# Designing an antibody against a Tol-pal thioesterase

The target is the Tol-pal system-associated acyl-CoA thioesterase from Zetaproteobacteria.

Target sequence: MTGFIHTLDIRIYYEDTDHGGVVYYANYLKFMERARTELLRTGGFEQDRIEDEYDIMFAVTEAHLRYLKPARFNDLIRIETRIAKVRGARILFHQQALHLPDERLLVDAQIHVASITRAGKVRRLPEELRAFFQKHADISKEAT

Starting Fv, with heavy (HC) and light (LC) chains each numbered sequentially: VH: QVQLQESGPGLVKPSETLSLTCTVSGYSFPFNSIVNWIRQPFGKGLEWMGYILLEESPTFNPSLKNRVTISRDTSKNQFSLKLSSVTAADTAVYYCARVGTNDGFQYWGQGTTVTVSS VL: DIQMTQSPSSLSASVGDRVTITCRASQDIDDYLNWYQQKPGKAPKLLIYYNDDLQSGVPSRFSGSGSGTDYTFTISSLQPEDIATYFCQQSENILYTFGGGTKLEIK

Modelled complex:
Amino acid sequence: MTGFIHTLDIRIYYEDTDHGGVVYYANYLKFMERARTELLRTGGFEQDRIEDEYDIMFAVTEAHLRYLKPARFNDLIRIETRIAKVRGARILFHQQALHLPDERLLVDAQIHVASITRAGKVRRLPEELRAFFQKHADISKEAT
Amino acid sequence: QVQLQESGPGLVKPSETLSLTCTVSGYSFPFNSIVNWIRQPFGKGLEWMGYILLEESPTFNPSLKNRVTISRDTSKNQFSLKLSSVTAADTAVYYCARVGTNDGFQYWGQGTTVTVSS
Amino acid sequence: DIQMTQSPSSLSASVGDRVTITCRASQDIDDYLNWYQQKPGKAPKLLIYYNDDLQSGVPSRFSGSGSGTDYTFTISSLQPEDIATYFCQQSENILYTFGGGTKLEIK
Repeated sequence: MTGFIHTLDIRIYYEDTDHGGVVYYANYLKFMERARTELLRTGGFEQDRIEDEYDIMFAVTEAHLRYLKPARFNDLIRIETRIAKVRGARILFHQQALHLPDERLLVDAQIHVASITRAGKVRRLPEELRAFFQKHADISKEAT
Repeated sequence: QVQLQESGPGLVKPSETLSLTCTVSGYSFPFNSIVNWIRQPFGKGLEWMGYILLEESPTFNPSLKNRVTISRDTSKNQFSLKLSSVTAADTAVYYCARVGTNDGFQYWGQGTTVTVSS
Repeated sequence: DIQMTQSPSSLSASVGDRVTITCRASQDIDDYLNWYQQKPGKAPKLLIYYNDDLQSGVPSRFSGSGSGTDYTFTISSLQPEDIATYFCQQSENILYTFGGGTKLEIK
């Protein structure tokens, strides 16, 4: 029915908000990074072990966010993460922040990630990671 | 050095299930390691059959759909292949193989011949 | 899903000759193309990965080139020990597929 969607629920604290009482726009990037890290964990991929065993890390190369509605202190938000595309050393994530319980869309994002060595050079994804990402990307396509 | 070894019966009757095991030794794999099953009919090309990434998330060649089961026993470093409802067309050499640190199947077993015959 | 068309299916050449084998993919495979050598009674051996990267221990007379859907494997100067069947294989998609193979013989 619905394709592969990872979810992470985050409570908004005062530290997440600006003087105007809403989540500071840049903090959504932090929430989305946590969500991507937890997505990898569901496949048994601990990011620190990935770095040690494969000599790769993930770097965001582009982030395109549309801020549609604010979130405030003590809101519960859900970060939804879909893998939209996997090619070479590149992964495209589609991530959304939803207000709970009503699931009102707050932020819509396209996040471009590259796998790189510790030295900062682009490196192709190892087979295990590529298989994981591509399988989940294919499931998402088939669900519509 | 990484070594792969296939084992199982060399002769299987039509309509029965082919069952093979791949034992992996000498390897220091990253977690969640993959082993692939690949077969080759005599004098013909190679056919990728499938792999399992997590114990409950196998991926199979669509042309073999519904006949292939792959499982993994991480405590024994073993991977199993079952192919149901076999016919003479399933007579082949069966390999287990692994992608190395780069792309491409760097590590292969010696292969085991399975003949489907009455 | 991704079909690999390999040609020729067989080939005879003399020692010292330049040998070329081609593979065409049914869609763009973004250089995720590997080449294997298989001698009779043996498992395939990886020669080239990612289109043009030579596997460790493989002689420099072997090379790969191409892009998109069209890829070429070259032996610059054929040696007697190069008698084998050669296969291409795409790894762009997790549903790996192989070319039909090229049987190489010495005249």

Every structure and binding outcome here comes from prediction, and none has been measured.

## The first loop of each chain

Q: HC F31 lies against target G44, F45, R49 and E53, HC Y51 against A131, and HC V99 against E127, while LC D30 forms a salt bridge with target R87. Does HC F31->W/HC Y51->K/HC V99->I/LC D30->Y compromise binding?

A: Yes, predicted binding is badly compromised, and no reliable pose emerges. Losing the salt bridge may contribute, but the four changes cannot be separated.

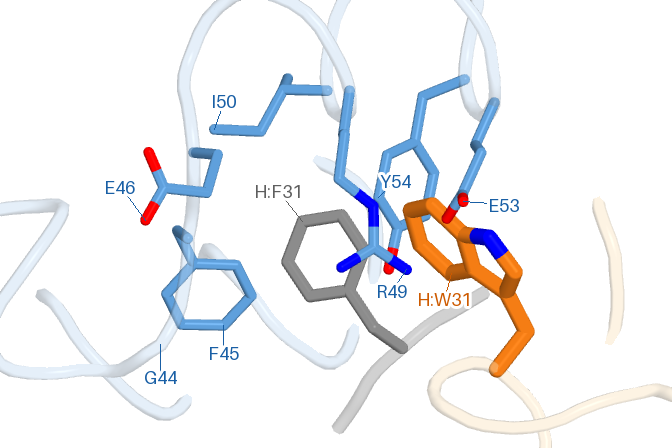
HC F31->W overlaid on the earlier pose near target F45, R49 and E53, with the old side chain gray, the new one orange and target residues blue. Here and below, any dashes link polar atoms that lie close in one sampled model; the text counts only contacts that most of the models share.

Q: LC Y32 rests against target G88 and R124, and HC F31 against the patch around target F45. Is the HC F31->R/LC Y32->N variant going to bind worse?

A: No, it is predicted to bind better and becomes the working design. HC R31 has no lasting contact, while LC N32 hydrogen-bonds to target R124. The LC E92 backbone gains a hydrogen bond to target Q134, and LC D28 loses its salt bridge to target R87. Either change could account for the gain.

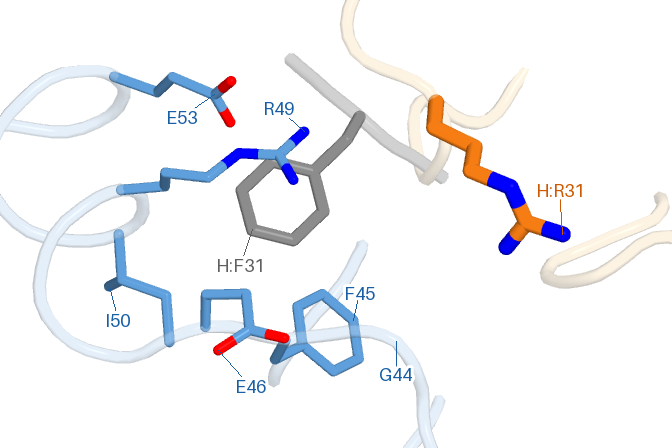
HC F31->R beside target F45, R49 and E53.

Q: HC P30 now touches target E53. How does HC P30->K affect the bound state?

A: The modelled bound state is destabilised. The lysine forms a salt bridge with target E53 and other contacts appear, but HC L53 leaves target E128, and LC E92 and LC I94 lose backbone hydrogen bonds to target Q134. Proline's rigidity may be worth more than the new charge pair.

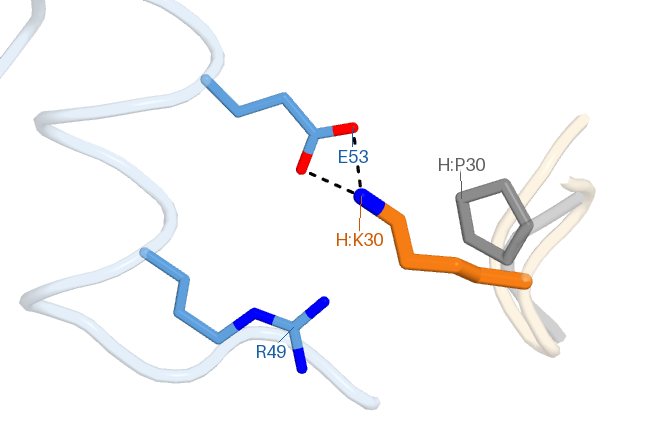
HC P30->K near target R49 and E53, with the old binder overlaid on the new pose.

Q: LC D30 both touches target R87 and pairs with its charge. Does LC D30->A push affinity up or down?

A: Down, by prediction. Alanine still touches the arginine but cannot form the salt bridge, which suggests that the negative charge is what counts here.

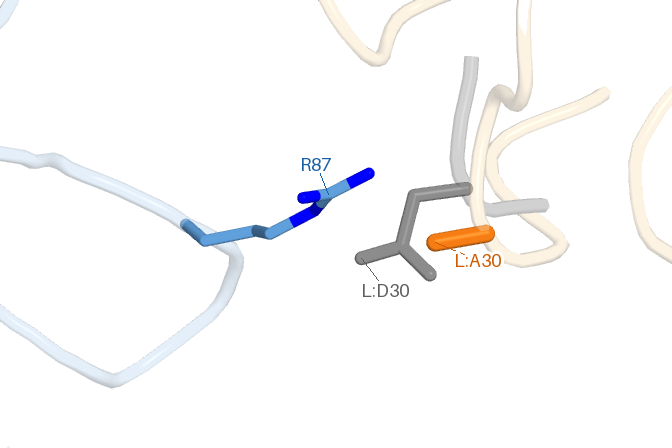
LC D30->A beside target R87.

Q: HC N32 sits against target G44 and F45 and hydrogen-bonds to the glycine's backbone. Would HC N32->V be preferred over the working design?

A: No, the working design is predicted to bind far better. The variant cannot be placed with confidence, perhaps because valine branches close to the backbone and has no amide to donate that hydrogen bond.

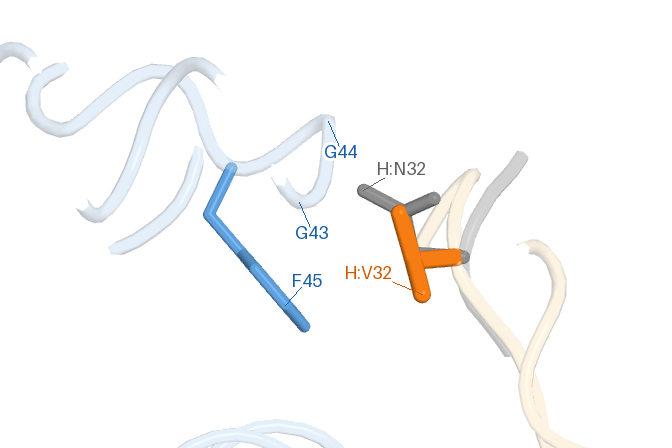
HC N32->V near target G43, G44 and F45.

## Around target E127 and E128

Q: HC L54 touches target G43, and LC Y96 hydrogen-bonds to target E127. Is HC L54->G/LC Y96->F expected to increase affinity?

A: No, a large decrease is expected, with no well-defined complex. Phenylalanine lacks the hydrogen-bonding hydroxyl, and glycine gives up leucine's packing surface. Either loss might be responsible.

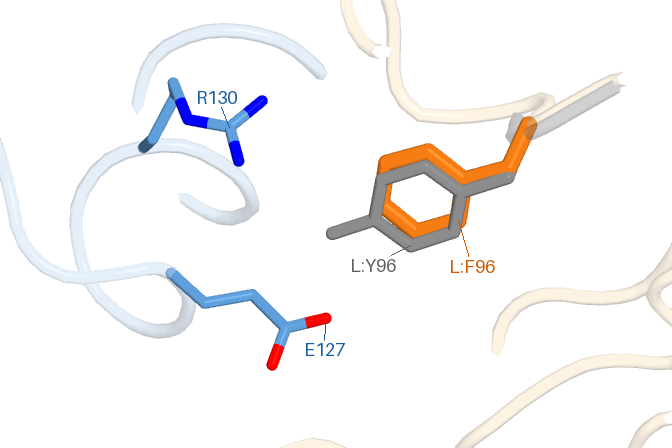
LC Y96->F overlaid on the earlier pose near target E127 and R130.

Q: HC I34 nestles against target E127 and E128, and its backbone hydrogen-bonds to the latter. Does HC I34->E compromise binding?

A: Yes, severely in the prediction, which leaves the pose unresolved. The change probably spoils a close fit, and it also brings a negative charge up to two glutamates.

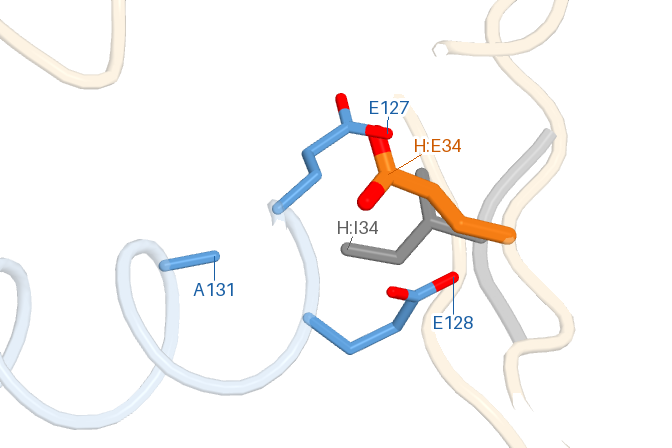
HC I34->E overlaid on the earlier pose near target E127, E128 and A131.

Q: HC S33 only grazes target E128. Is the HC S33->G variant going to bind worse?

A: No, predicted binding improves, and the change is kept. Glycine also just brushes target E128, but the HC R31 backbone gains a hydrogen bond to target E53, and HC E56 settles against target F132 and H136. Glycine's flexibility may let nearby residues seat better.

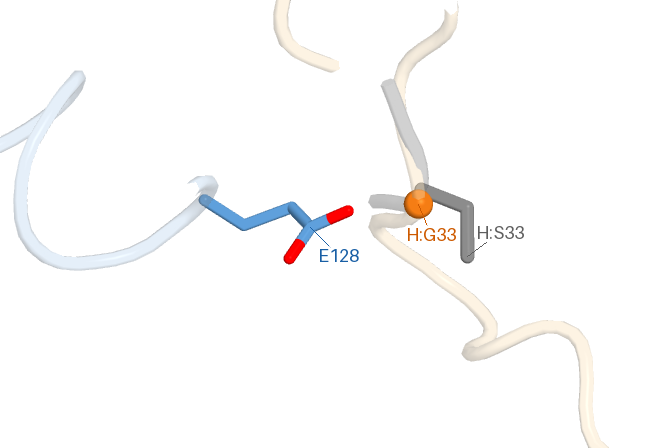
HC S33->G beside target E128.

## Along the target helix and its neighbouring loops

Q: HC P30 touches target E53 and Y54, and HC S57 hydrogen-bonds to target K135. LC D28 skims target R87, while LC I94 contacts target A131 and Q134. What does HC P30->I/HC S57->R/LC D28->I/LC I94->L do to the bound state?

A: It is strongly destabilised in the model. Neither new isoleucine holds a contact, HC R57 scarcely reaches target K135, and LC L94 lies against target R130 and A131, giving up Q134. The HC R31 backbone bond to target E53 also goes. Lost hydrogen bonds may matter, though no single change can be blamed.

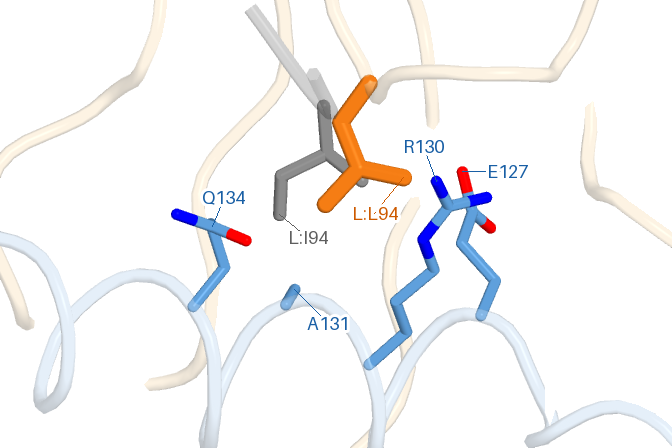
LC I94->L near target R130, A131 and Q134.

Q: HC Y51 meets target A131, HC E55 meets target G43, HC R98 forms a salt bridge with target E128, and LC D28 grazes target R87. Does HC Y51->R/HC E55->I/HC R98->N/LC D28->E move affinity up or down?

A: Far down, as computed, with no trustworthy pose. Removing the positive partner of target E128 is one plausible cause among several.

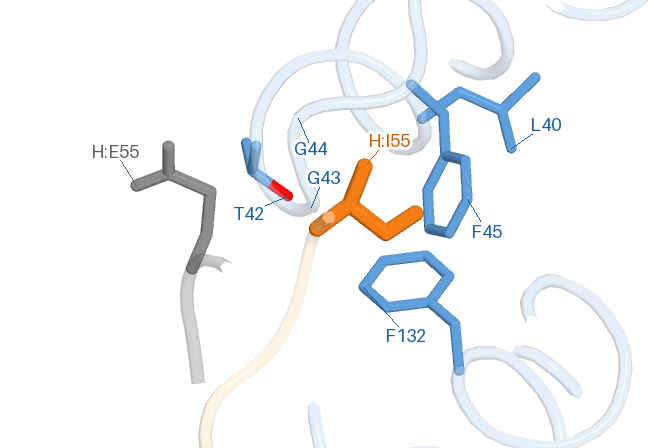
HC E55->I overlaid on the earlier pose near target G43, F45 and F132.

Q: HC N32 hydrogen-bonds to target G44, and HC E56 engages target F132, K135 and H136. The LC S91 backbone bonds to target R130, while LC E92 contacts target R87 and Q134. Would HC N32->T/HC E56->R/LC S91->F/LC E92->I be preferred for engaging the target?

A: No, the prediction strongly favors the working design and finds no convincing placement for the variant. The acidic partners of target K135 and R87 both disappear, which may be part of the reason.

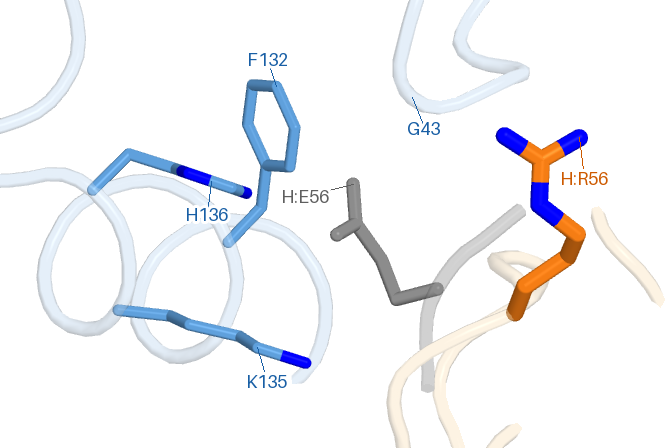
HC E56->R overlaid on the earlier pose near target F132, K135 and H136.

Q: HC G33 brushes target E128, HC S57 bonds to target K135, LC Y50 leans on target R124, and LC E92 pairs with target R87. Should HC G33->D/HC S57->A/LC Y50->G/LC E92->R increase affinity?

A: No, a steep drop is expected, and the binding geometry becomes uncertain. Repulsion could contribute, with an aspartate near target E128 and an arginine near target R87, but neither is tested alone.

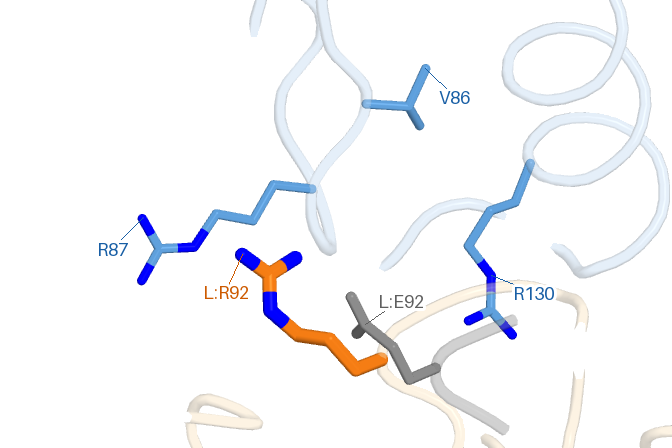
LC E92->R near target V86, R87 and R130.

Q: HC I34 still lies against target E127 and E128. Does HC I34->M compromise binding?

A: Yes, modelled binding is far weaker, without a dependable pose. Methionine is uncharged and hydrophobic, yet like glutamate it fares poorly. Isoleucine's compact, branched shape therefore seems important.

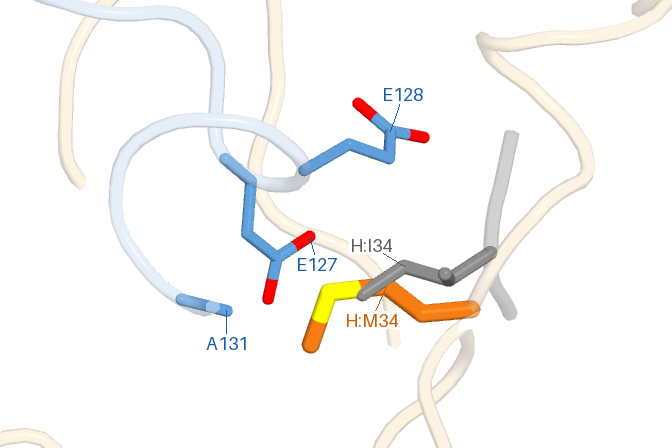
HC I34->M near target E127, E128 and A131.

Q: HC E55 touches target G43, while HC T101 and LC D53 have no stable contacts. LC E92 has a salt bridge to target R87 and a backbone bond to target Q134. Which way does HC E55->A/HC T101->N/LC D53->E/LC E92->D push affinity?

A: Up, by prediction, and all four changes join the working design. HC A55 still touches target G43, HC N101 grazes target R123, and LC E53 remains unengaged. LC D92 keeps the salt bridge but not the backbone bond. The LC D28 backbone gains a hydrogen bond to target R87, while target K135 loses a salt bridge with HC E56 and a hydrogen bond with HC S57. These trades do not clearly explain the gain.

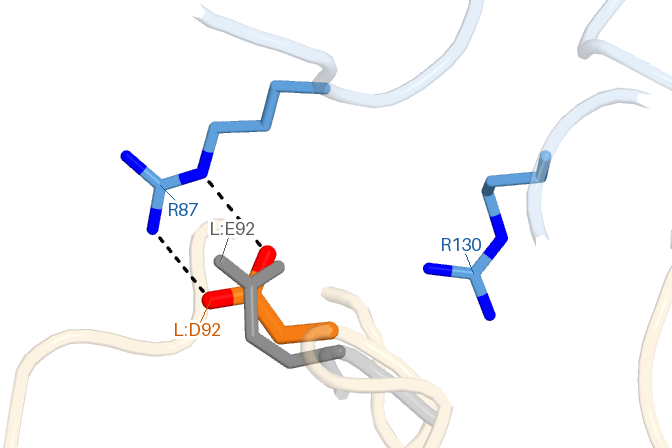
LC E92->D near target R87 and R130.

Q: HC I34 contacts target E127 and E128, and LC Y96 hydrogen-bonds to the former. Would HC I34->K/LC Y96->G be preferred over the working design?

A: No, it is predicted to bind far worse, with no clear pose. Lysine's complementary charge apparently cannot make up for removing the isoleucine and tyrosine together.

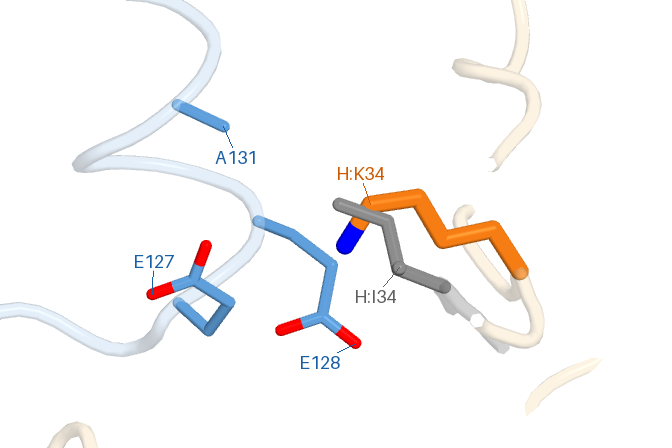
HC I34->K near target E127, E128 and A131.

## Target F132 and the loop at R123

Q: HC L53 rests against target E128 and F132. Is HC L53->F expected to increase affinity?

A: Yes, an increase is expected, and the change carries forward. The ring contacts target A131, F132 and K135, and the pose shifts. HC N32 leaves target G44 and F45 for E128, and HC P30 leaves target Y54. HC S57 now presses against target K135, and LC D30 against target R90. The broader aromatic side chain probably covers this helix surface better.

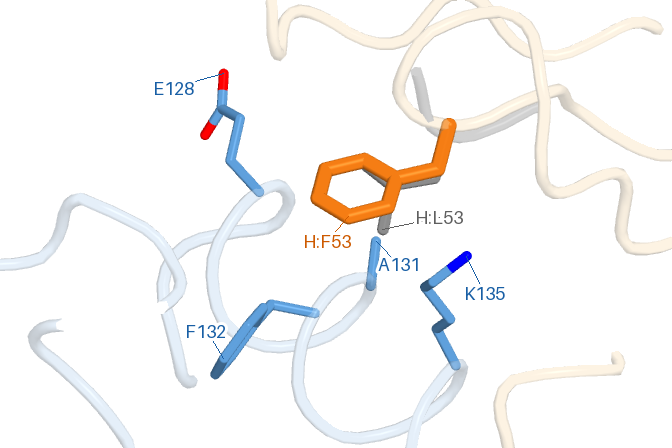
HC L53->F near target A131, F132 and K135, with the old binder overlaid on the new pose.

Q: HC N102 makes only glancing contact with target R124. Does HC N102->R compromise binding?

A: Yes, predicted binding falls sharply. The arginine lands near target R123, and the pose moves again. HC I34 regains target E128 and HC F53 trades target K135 for F45, while HC N32 loses target E128 and LC D30 loses target R90. Repulsion between the arginines is the likely cause.

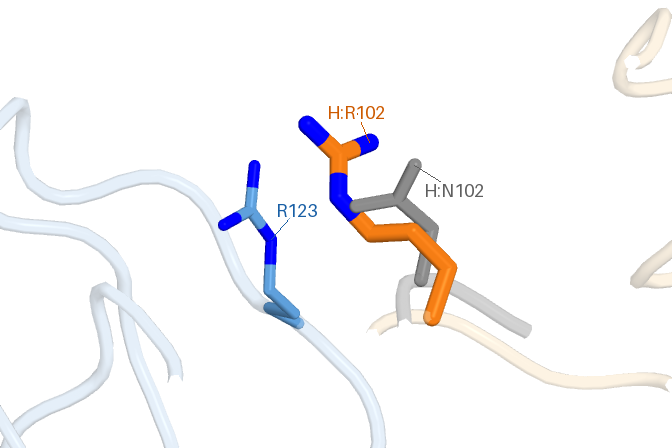
HC N102->R beside target R123.

## The whole interface

The best design carries HC F31->R/HC S33->G/HC L53->F/HC E55->A/HC T101->N and LC Y32->N/LC D53->E/LC E92->D. It has a confidently modelled interface and is predicted to bind far better than the start.

Final sequence: VH: QVQLQESGPGLVKPSETLSLTCTVSGYSFPRNGIVNWIRQPFGKGLEWMGYIFLAESPTFNPSLKNRVTISRDTSKNQFSLKLSSVTAADTAVYYCARVGNNDGFQYWGQGTTVTVSS VL: DIQMTQSPSSLSASVGDRVTITCRASQDIDDNLNWYQQKPGKAPKLLIYYNDELQSGVPSRFSGSGSGTDYTFTISSLQPEDIATYFCQQSDNILYTFGGGTKLEIK

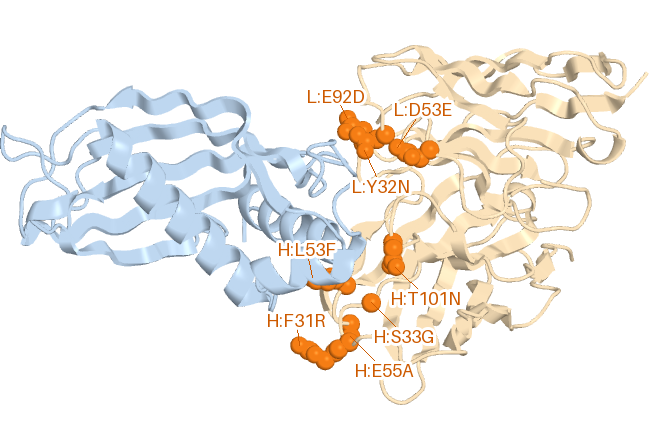
The final complex, with the target pale blue, the binder pale orange and side chains that differ from the start as orange spheres.

The predictions favor a binder that fits closely along the target helix from E127 to K135. Target E127 takes hydrogen bonds and compact hydrophobic packing, supplied by HC N36, HC I34 and HC V99, while target E128 pairs with positive HC R98. Further along, aromatic HC Y51 and HC F53 cover the surface around target A131 and F132, and LC I94 meets target R130 and Q134. Glycine is favored over serine at HC 33.

The target's arginines call for acidic partners. In the final model, LC D28 and LC D92 pair with target R87, LC D30 with target R90, LC E53 with target R123, and HC D103 with target R124.

The predictions disfavor reshaping HC I34, removing the charge of LC D30, or putting arginine at HC 102. Lysine at HC 30 and valine at HC 32 also look best avoided, although both trials precede the pose shift that comes with HC F53.